# Side-chain choices for a nanobody against a carrier domain

The binder covered a surface of a carrier domain-containing protein formed by short helical stretches and the loops between them, where leucines and aromatic side chains lay among acidic residues. All structures and outcomes described here were model predictions, and none came from an experiment.

Target sequence: MSEQDVADRMVQLLSDLLELAPEDIDPEVPLSAYGIDSVTSTWLAGELTSWCGIPLERELLLGRPSVVEAAEDVMEVVRRQPERNRV

Starting nanobody: QVQLQESGGGLVQPGGSLRLSCSASGSGYRILRSGWYRQALGKQRELVANINVIDKTDYIDSVKGRFTISRDNAKNMVYLQMNSLKPEDTAVYFCNALALNLANFREKYDYWGQGTQVTVSS

A model of the two together, with the target as the first chain:
Amino acid sequence: MSEQDVADRMVQLLSDLLELAPEDIDPEVPLSAYGIDSVTSTWLAGELTSWCGIPLERELLLGRPSVVEAAEDVMEVVRRQPERNRV
Amino acid sequence: QVQLQESGGGLVQPGGSLRLSCSASGSGYRILRSGWYRQALGKQRELVANINVIDKTDYIDSVKGRFTISRDNAKNMVYLQMNSLKPEDTAVYFCNALALNLANFREKYDYWGQGTQVTVSS
């Protein structure tokens, strides 16, 4: 699993949530520009947790990072996991 | 729930202009896309214009260059500026919003205003 894999998953989640085409989502733009608030950011973090199978903090996205920044943060958590917890 | 209220319809001569407004109120939802539809007597309701959360717009061909959709999020308002009006634009115009239910993100619903009559006649 790579940063690009995480970024691609986030774009898919945002596309479905916001009714936007994936190409209309700029991965370098902060999530706040898409109107993501605390409720939707918590939901997104939960979806990422389910997808990657590792415990991510529910508050991961409360800062409304960009997709790229969030993917880097997720991969930092992944790299610190014991081998048996990795997907 | 979302409540939509249109205003700005009326009678205008060919070549004239009107500006339609749509106010949105309610809580527990997030608007994902707003639009204007119209229904002429004896016809099906048709999309006229829509605008999404990144201000990307779409128009039917017959109104391109004459109509402009816009929104003001601070006021929860959506507008349709109609210029160079033609008799063929005569219809009831409806505001529409696609809204995400903030209590269940799998639930998205279309909400509609009551409509405002636009009549283009000499």
């Amino acid at each position: 699993m790579s940063e690009q894999d995480v970024a691609d998953r986030m774009v898919q989640l945002l596309s479905d949530l916001l009714e936007l085409a994936p190409e209309d989502i700029d991965p370098e733009v902060p999530l706040s520009a898409y109107g993501i608030d605390s409720v939707t950011s918590t939901w997104l973090a939960g979806e990422l947790t389910s997808w990657c199978g590792i415990p991510l903090e529910r508050e991961l996205l409360l800062g409304r990072p960009s997709v790229v920044e969030a993917a880097e943060d997720v991969m930092e958590v992944v790299r610190r996991q014991p081998e048996r917890n990795r997907v | 729930q979302v409540q939509l209220q249109e205003s700005g319809g009326g009678l205008v001569q060919p070549g004239g202009s009107l500006r339609l407004s749509c106010s949105a109120s309610g809580s527990g939802y997030r608007i994902l896309r707003s639009g204007w539809y119209r229904q002429a007597l004896g016809k099906q309701r048709e999309l006229v214009a829509n605008i999404n959360v990144i201000d990307k717009t779409d128009y039917i061909d017959s109104v391109k260059g004459r109509f402009t959709i816009s929104r003001d999020n601070a006021k929860n308002m959506v507008y349709l500026q109609m210029n160079s009006l033609k008799p063929e634009d005569t219809a009831v115009y409806f505001c529409n919003a696609l809204a995400l239910n903030l209590a269940n993100f799998r639930e998205k619903y279309d909400y509609w205003g009551q409509g405002t009559q636009v009549t283009v006649s000499s």

Residues are numbered sequentially along each chain, without an antibody numbering scheme. At the start, the binder's CDR1 lay by target Leu18 and Gly35, and its CDR2 by Leu20, Asp24 and Tyr34. CDR3 reached from target Asp16, Leu17 and Glu19 to the helix bearing Val39, Thr40 and Trp43. Every swap was made in the binder, and each trial was compared with the parent sequence, meaning the best design up to that point.

## The Trp43 helix and the Leu17 to Leu20 stretch

In trial 1, Val53 to Ser, Ile54 to Phe, Leu102 to Tyr and Phe105 to Ile together likely disfavored complex formation by a wide margin. In CDR2, Ser53 gave up target Leu20 and Phe54 lost Asp24, while in CDR3 Ile105 no longer reached Val39. Tyr102 gained a hydrogen bond to target Asp37, and binder Arg33 a salt bridge to Glu19, but these apparently did not repay the lost nonpolar contact.

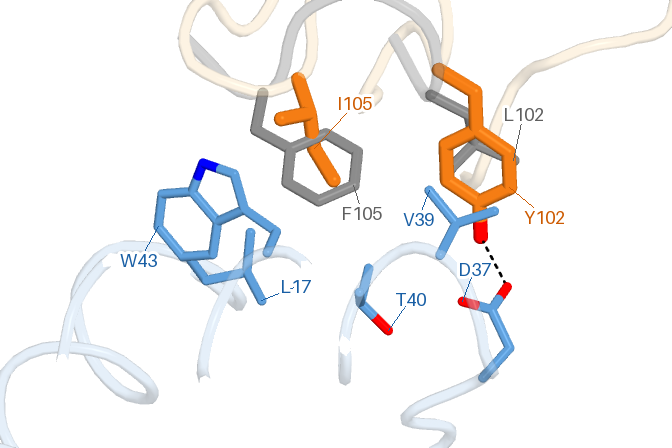
Phe105 to Ile and Leu102 to Tyr are shown near target Leu17, Asp37, Val39, Thr40 and Trp43, with old side chains gray, new ones orange and target residues blue. In every panel, a dashed line is a polar contact in that particular model; a bond that most other predictions lack is treated as absent in the text.

With Leu100 to Gln, Leu102 to Tyr, Phe105 to Thr and Lys108 to Asn in trial 2, the binder's predicted hold loosened greatly. The variant could not be placed reliably. These CDR3 swaps put polar groups where Leu100 and Phe105 had covered target Leu17 and removed the charge that paired with Glu19, either of which could have mattered.

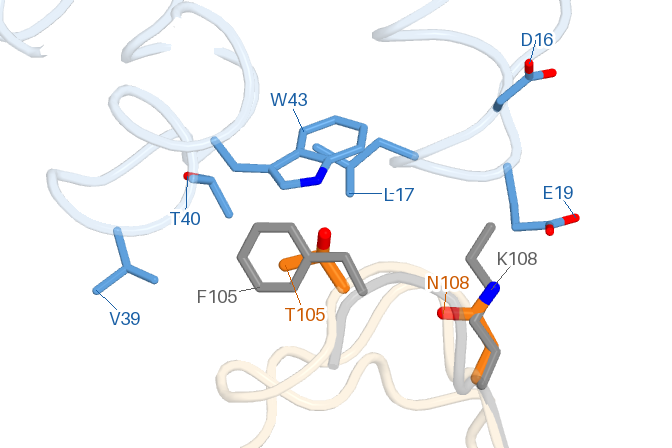
Phe105 to Thr and Lys108 to Asn are laid onto the earlier pose beside target Asp16, Leu17, Glu19 and Trp43.

After Leu32 to Arg, Arg33 to Tyr, Leu102 to Val and Lys108 to Arg, trial 3 showed a large loss in predicted affinity. Its position on the target was again uncertain. Leu32 in CDR1 had rested against target Leu18, a poor partner for a charge, though no single swap could be blamed.

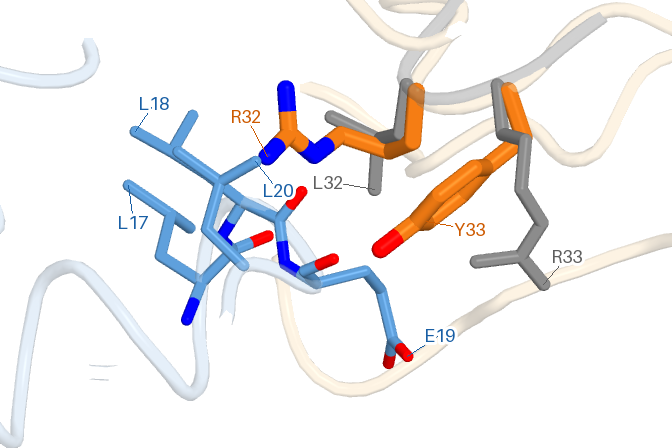
Leu32 to Arg and Arg33 to Tyr are laid onto the earlier pose beside target Leu17, Leu18, Glu19 and Leu20.

Trial 4 evaluated Val53 to Ile with Phe105 to Leu, and the result was predicted to bind more tightly than the parent sequence. Ile53, one carbon larger, kept target Leu20 and added Leu18. Leu105 retained Thr40 and Trp43 but left Leu17 and Val39. Binder Lys108 now lay against target Leu17, and binder Arg33 paired with Glu19. Fuller coverage of the target's leucines may have helped, although the swaps were not separated. Both were carried forward.

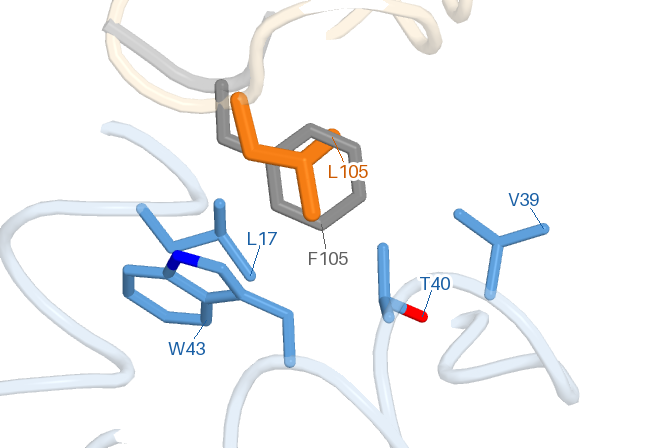
Phe105 to Leu is shown with target Leu17, Val39, Thr40 and Trp43.

## The Gly35 loop and the rim by Trp43

The prediction for trial 5 placed Arg30 to Trp with Ile54 to Thr below the parent sequence. Arg30 in CDR1 had donated hydrogen bonds to the backbone of target Tyr34 and Gly35, whereas Trp30 made only nonpolar contact with Leu18 and Gly35. The smaller, more polar Thr54 kept Leu20 and Tyr34 but lost Asp24. Either change could have carried the cost.

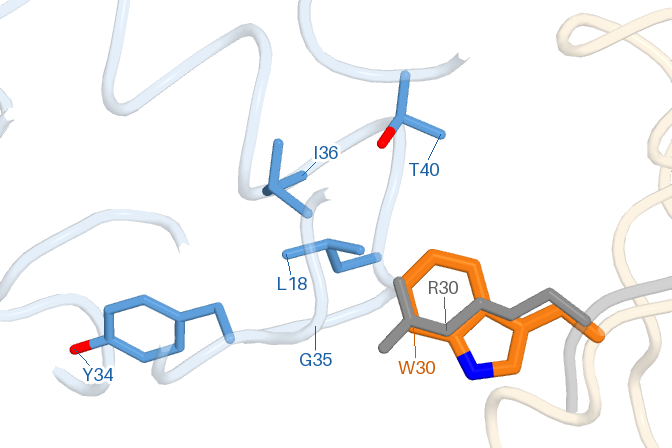
Arg30 to Trp is shown with target Leu18, Tyr34, Gly35, Ile36 and Thr40.

When Arg33 to Tyr, Leu100 to Val, Leu102 to Asn and Arg106 to Tyr were introduced in trial 6, predicted binding weakened sharply. Tyr33 lost the salt bridge to target Glu19, and both the shorter Val100 and binder Lys108 came away from Leu17. Asn102 only grazed Val39, as leucine had. Tyr106 exchanged a salt bridge to target Glu47 for a hydrogen bond and met Trp43, which apparently did not offset the losses.

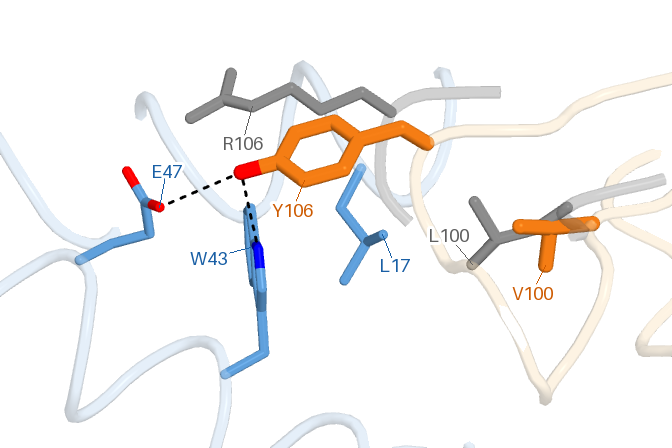
Arg106 to Tyr and Leu100 to Val are shown with target Leu17, Trp43 and Glu47.

Arg106 to Pro, alone in trial 7, likely favored complex formation. The salt bridge to target Glu47 disappeared, but the proline ring settled against Trp43 and binder Leu105 reached Val39. Elsewhere, binder Lys56 lost close contact with Asp24 while keeping its salt bridge, and Lys108 lost a hydrogen bond to the Leu17 backbone. Proline sits well on aromatic rings and restricts the backbone, so it may have steadied CDR3. The swap was retained.

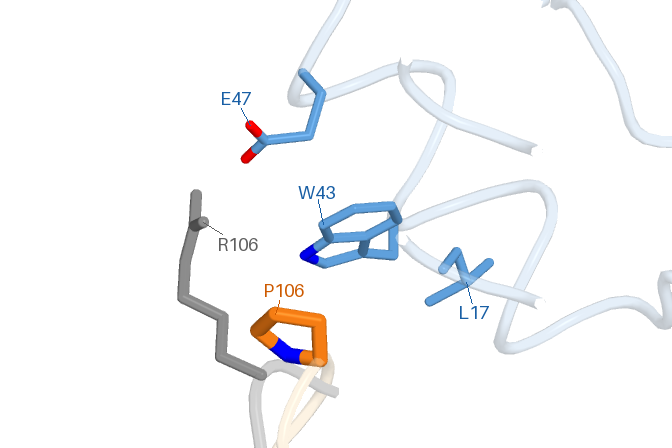
Arg106 to Pro is shown with target Leu17, Trp43 and Glu47.

## Around Leu18, Glu19 and Leu20

With Asn52 to Ile and Lys56 to Tyr in trial 8, the modelled hold on the target became much looser. Ile52 only brushed target Leu20, as asparagine had, and Tyr56 could not replace the salt bridge to Asp24. Binder Ile53 lost Leu18 and Leu20, and Ile54 lost Leu20, suggesting that the flanking residues had helped to seat CDR2.

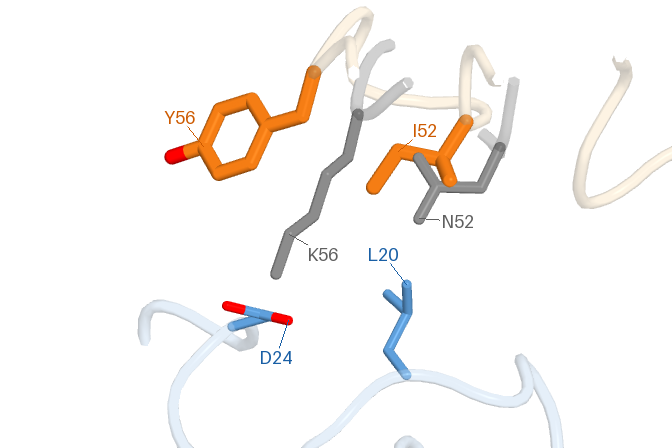
Asn52 to Ile and Lys56 to Tyr are shown with target Leu20 and Asp24.

After Leu32 to Lys and Asn52 to Arg, trial 9 showed a steep drop in predicted affinity. No dependable binding arrangement emerged. Both swaps put positive charges where the old side chains had faced target leucines, Leu18 and Leu20 respectively. The acids nearby evidently did not make every site suitable for a basic residue.

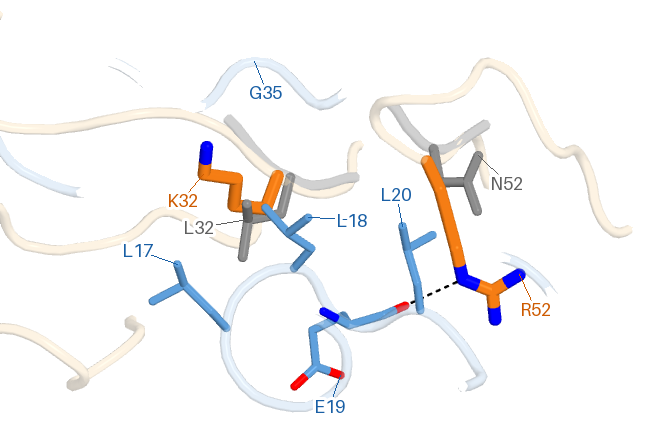
Leu32 to Lys and Asn52 to Arg are shown with target Leu17, Leu18, Glu19, Leu20 and Gly35.

Trial 10 tested Arg30 to Met, Leu98 to Arg, Asn101 to Ser and Ala103 to Arg, giving a binder predicted to be tighter than the parent sequence. Met30 surrendered a hydrogen bond to target Gly35 and a salt bridge to Asp37 but lay against Leu18 and Gly35. In CDR3, Arg98 kept leucine's contact with Glu19 and added a salt bridge, while binder Lys108 lost its own. Positions 101 and 103 had no lasting contact before or after. Matching a charge to the acid and a flexible nonpolar chain to Leu18 plausibly helped, but neither was isolated. All four swaps entered the parent sequence.

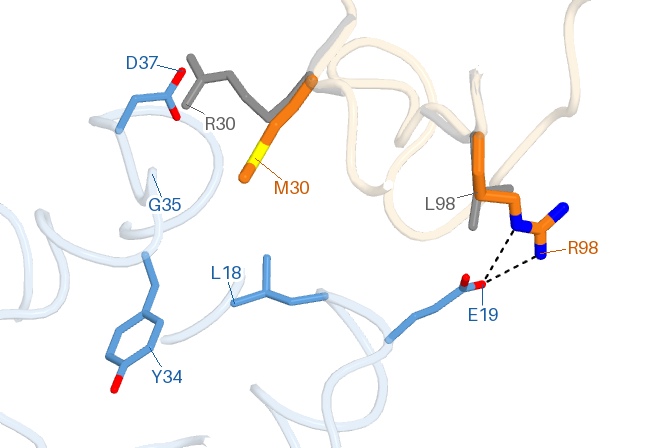
Arg30 to Met and Leu98 to Arg are shown with target Leu18, Glu19, Tyr34, Gly35 and Asp37.

## The CDR2 and CDR3 contact patches

In trial 11, the prediction put Ile53 to Leu, Leu102 to Val, Leu105 to Trp and Lys108 to Arg far below the parent sequence. Ile53 had by then spanned target Leu18, Leu20 and Tyr34, but its isomer leucine kept only Leu18. Trp105 gained Leu17 and lost Val39, Val102 lost its faint contacts, and binder Pro106 left Trp43. Arg108 added a hydrogen bond and a salt bridge, yet the fit of both loops appeared poorer.

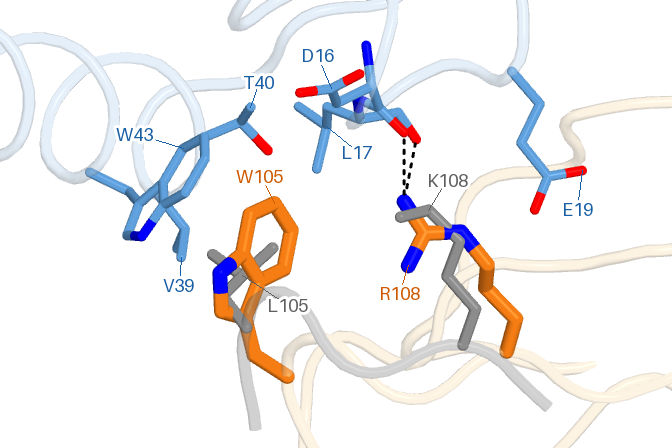
Lys108 to Arg and Leu105 to Trp are shown with target Asp16, Leu17, Glu19, Val39, Thr40 and Trp43.

When Ile53 to Val and Pro106 to Gly were introduced in trial 12, computed binding weakened. Val53 held only target Leu20, and glycine, with no side chain and a freer backbone, lost Trp43. Binder Lys108 regained its salt bridge to Glu19, apparently too little to compensate.

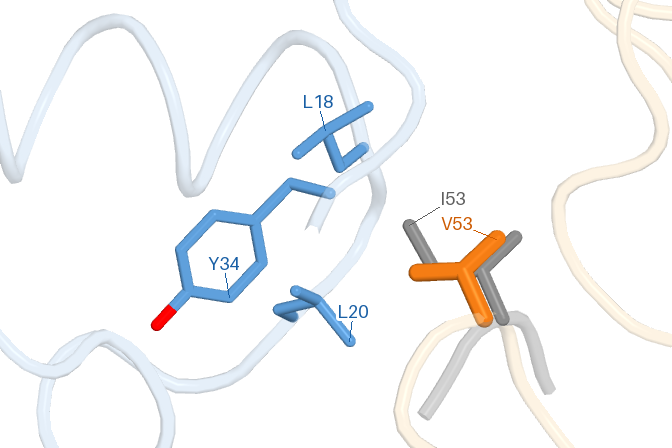
Ile53 to Val is shown with target Leu18, Leu20 and Tyr34.

Asp55 to Asn, Asp58 to Tyr, Leu100 to Met and Pro106 to Glu, combined in trial 13, likely disfavored complex formation. Positions 55 and 58 stayed clear of the target, and Met100 preserved contact with Leu17. Glu106 lost Trp43 and brought a negative charge toward an acidic surface, a plausible cause. Binder Leu105 also shifted from target Val39 to Leu17.

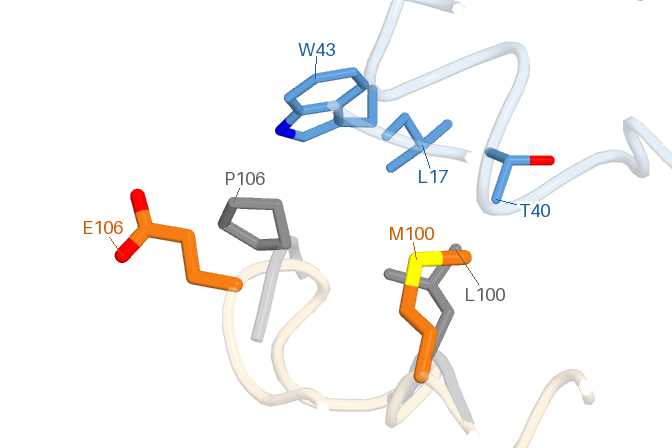
Leu100 to Met and Pro106 to Glu are shown with target Leu17, Thr40 and Trp43.

With Ile54 to Phe and Pro106 to Trp in trial 14, the expected hold loosened drastically. The complex was too uncertain for its contacts to be read. Large rings had replaced compact side chains facing target Tyr34 and Trp43, so crowding was one possible explanation.

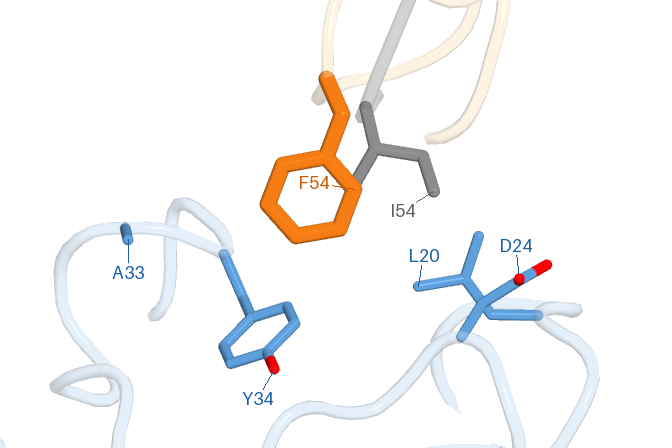
Ile54 to Phe is shown with target Leu20, Asp24, Ala33 and Tyr34.

## Around Asp16, Glu19 and Asp24

After Lys108 to Arg alone, trial 15 showed a large loss in predicted affinity. Lysine had hydrogen-bonded to the backbone of target Asp16 while its chain lay along Leu17 and Glu19. Arginine kept that bond, added another to the Leu17 backbone and formed a salt bridge with Glu19, but lost the close packing. Its broad tip may have fitted less well, though the contacts did not explain so large a drop. This swap could also have contributed in trials 3 and 11.

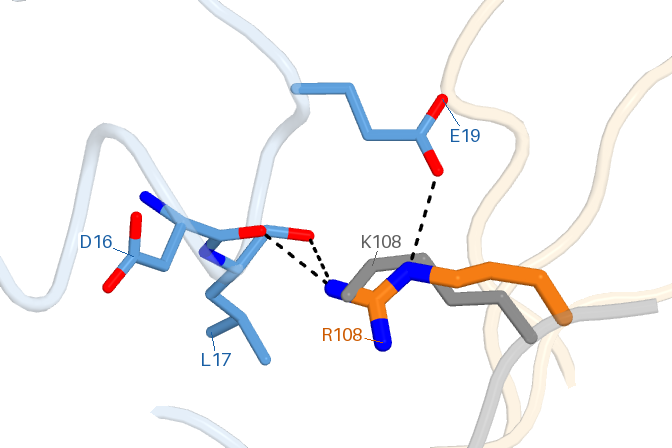
Lys108 to Arg is shown with target Asp16, Leu17 and Glu19.

Trial 16 examined Ile54 to Thr with Arg98 to Ser, and the resulting binder was predicted to be far looser. It had no trustworthy placement. The swaps reduced the nonpolar surface facing target Leu20 and Tyr34 and removed a charge paired with Glu19, possibly weakening two loops at once.

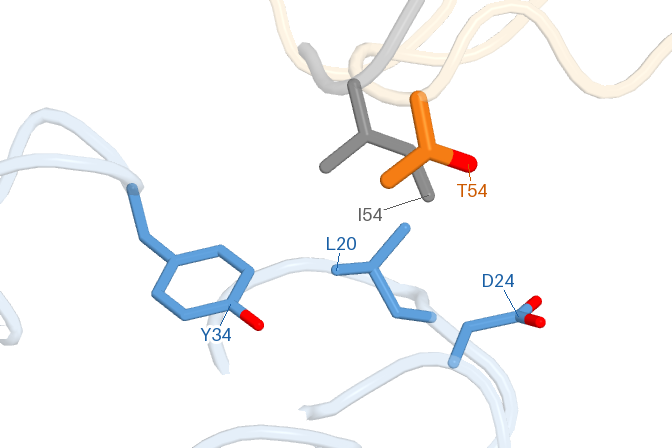
Ile54 to Thr is shown with target Leu20, Asp24 and Tyr34.

Modelling placed trial 17, with Leu32 to Phe, Ile53 to Arg, Lys56 to Pro and Leu105 to Phe, far beneath the parent sequence. Its binding mode remained unresolved. A charge at 53 would have faced target Leu18, Leu20 and Tyr34, and proline at 56 could not pair with Asp24. The effects of the two added rings could not be separated from these.

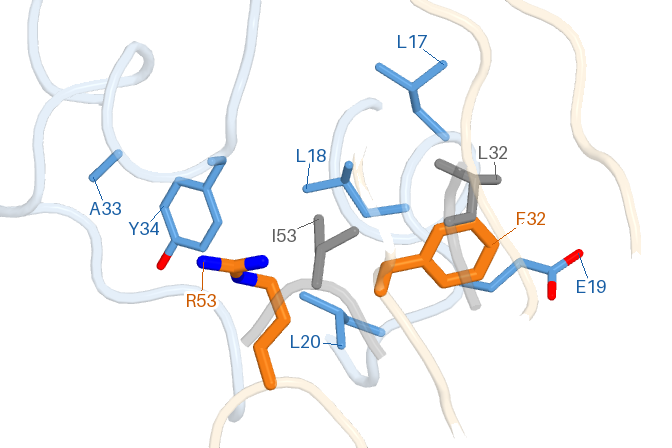
Leu32 to Phe and Ile53 to Arg are shown with target Leu17, Leu18, Glu19, Leu20, Ala33 and Tyr34.

## The surface around Leu17

When Asn52 to Asp, Lys56 to Arg, Arg98 to Ser and Leu100 to Phe were introduced in trial 18, predicted binding fell steeply. Asp52 still grazed target Leu20, Arg56 still paired with Asp24, and Phe100 still met Leu17. Ser98, however, lost Glu19, and binder Met30 left Leu18. Those losses, plus an added acid near an acidic target, may have outweighed the restored salt bridge from binder Lys108 to Glu19.

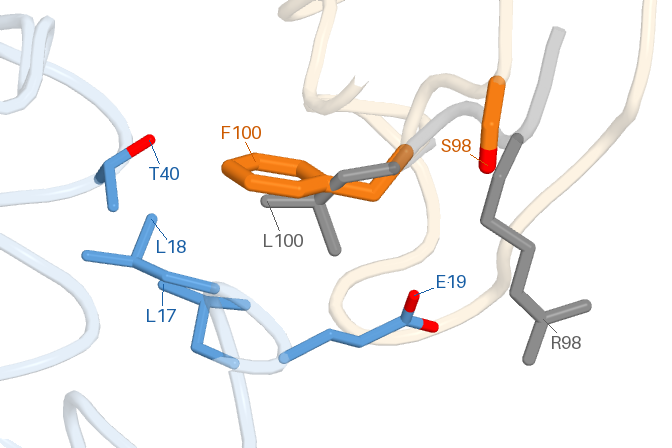
Leu100 to Phe and Arg98 to Ser are shown with target Leu17, Leu18, Glu19 and Thr40.

In trial 19, Leu102 to Thr with Leu105 to Ile likely disfavored complex formation. Thr102 made firmer contact with target Asp37, but Ile105, branched closer to the backbone, lost Val39, Thr40 and Trp43. Losing that helix probably mattered more than the gains, which included binder Pro106 on target Leu17 and a salt bridge from Lys108 to Glu19.

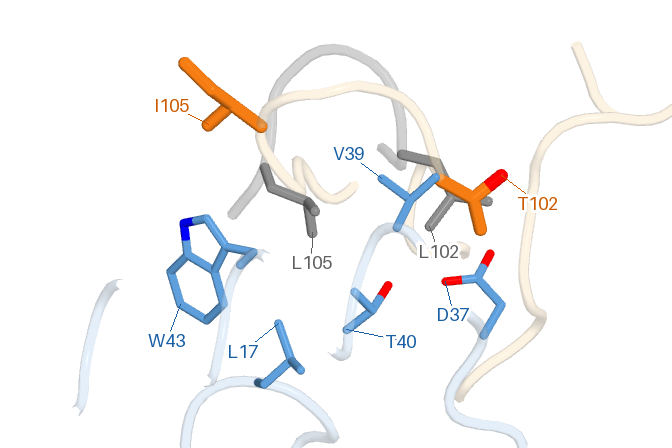
Leu105 to Ile and Leu102 to Thr are shown with target Leu17, Asp37, Val39, Thr40 and Trp43.

## What the target favored

The best design came from trial 10 and carried Met30, Ile53, Arg98, Ser101, Arg103, Leu105 and Pro106 as its changes. It was predicted to bind far better than the starting nanobody, and its interface was modelled with confidence.

Final sequence: QVQLQESGGGLVQPGGSLRLSCSASGSGYMILRSGWYRQALGKQRELVANINIIDKTDYIDSVKGRFTISRDNAKNMVYLQMNSLKPEDTAVYFCNARALSLRNLPEKYDYWGQGTQVTVSS

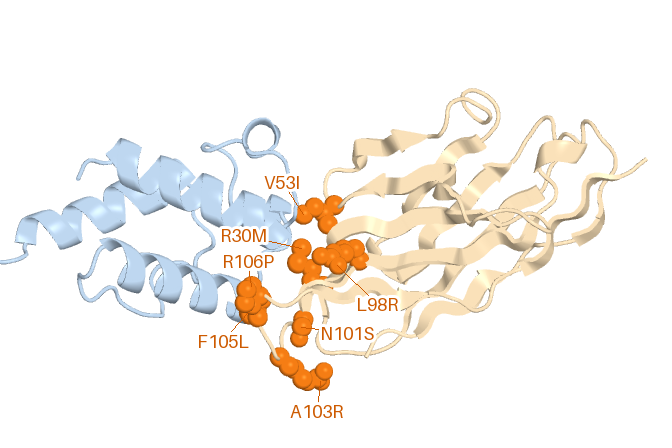
The final complex is shown with the target pale blue, the binder pale orange and the side chains that differ from the start as orange spheres.

The predictions favored medium-sized aliphatic side chains over the target's nonpolar patches. Binder Met30 and Leu32 covered target Leu18, Ile53 and Ile54 shared Leu20 and Tyr34, and Leu100 met Leu17. On the target's Trp43 helix, the preferred pair was binder Leu105 and Pro106. Shape appeared to matter, since isoleucine covered more than leucine at 53 and the reverse held at 105.

Positive charge was favored where it met a specific partner: binder Arg33 and Arg98 at target Glu19, Lys56 at Asp24, and Lys108 at the Asp16 backbone. Only proline at 106 and lysine rather than arginine at 108 were established by single swaps, so the other preferences were less certain.

The predictions argued against charges at binder positions 32, 52 and 53, polar or aromatic replacements at 54, serine at 98, and loss of the proline at 106. They also argued against accepting an extra hydrogen bond or salt bridge at the expense of close nonpolar fit.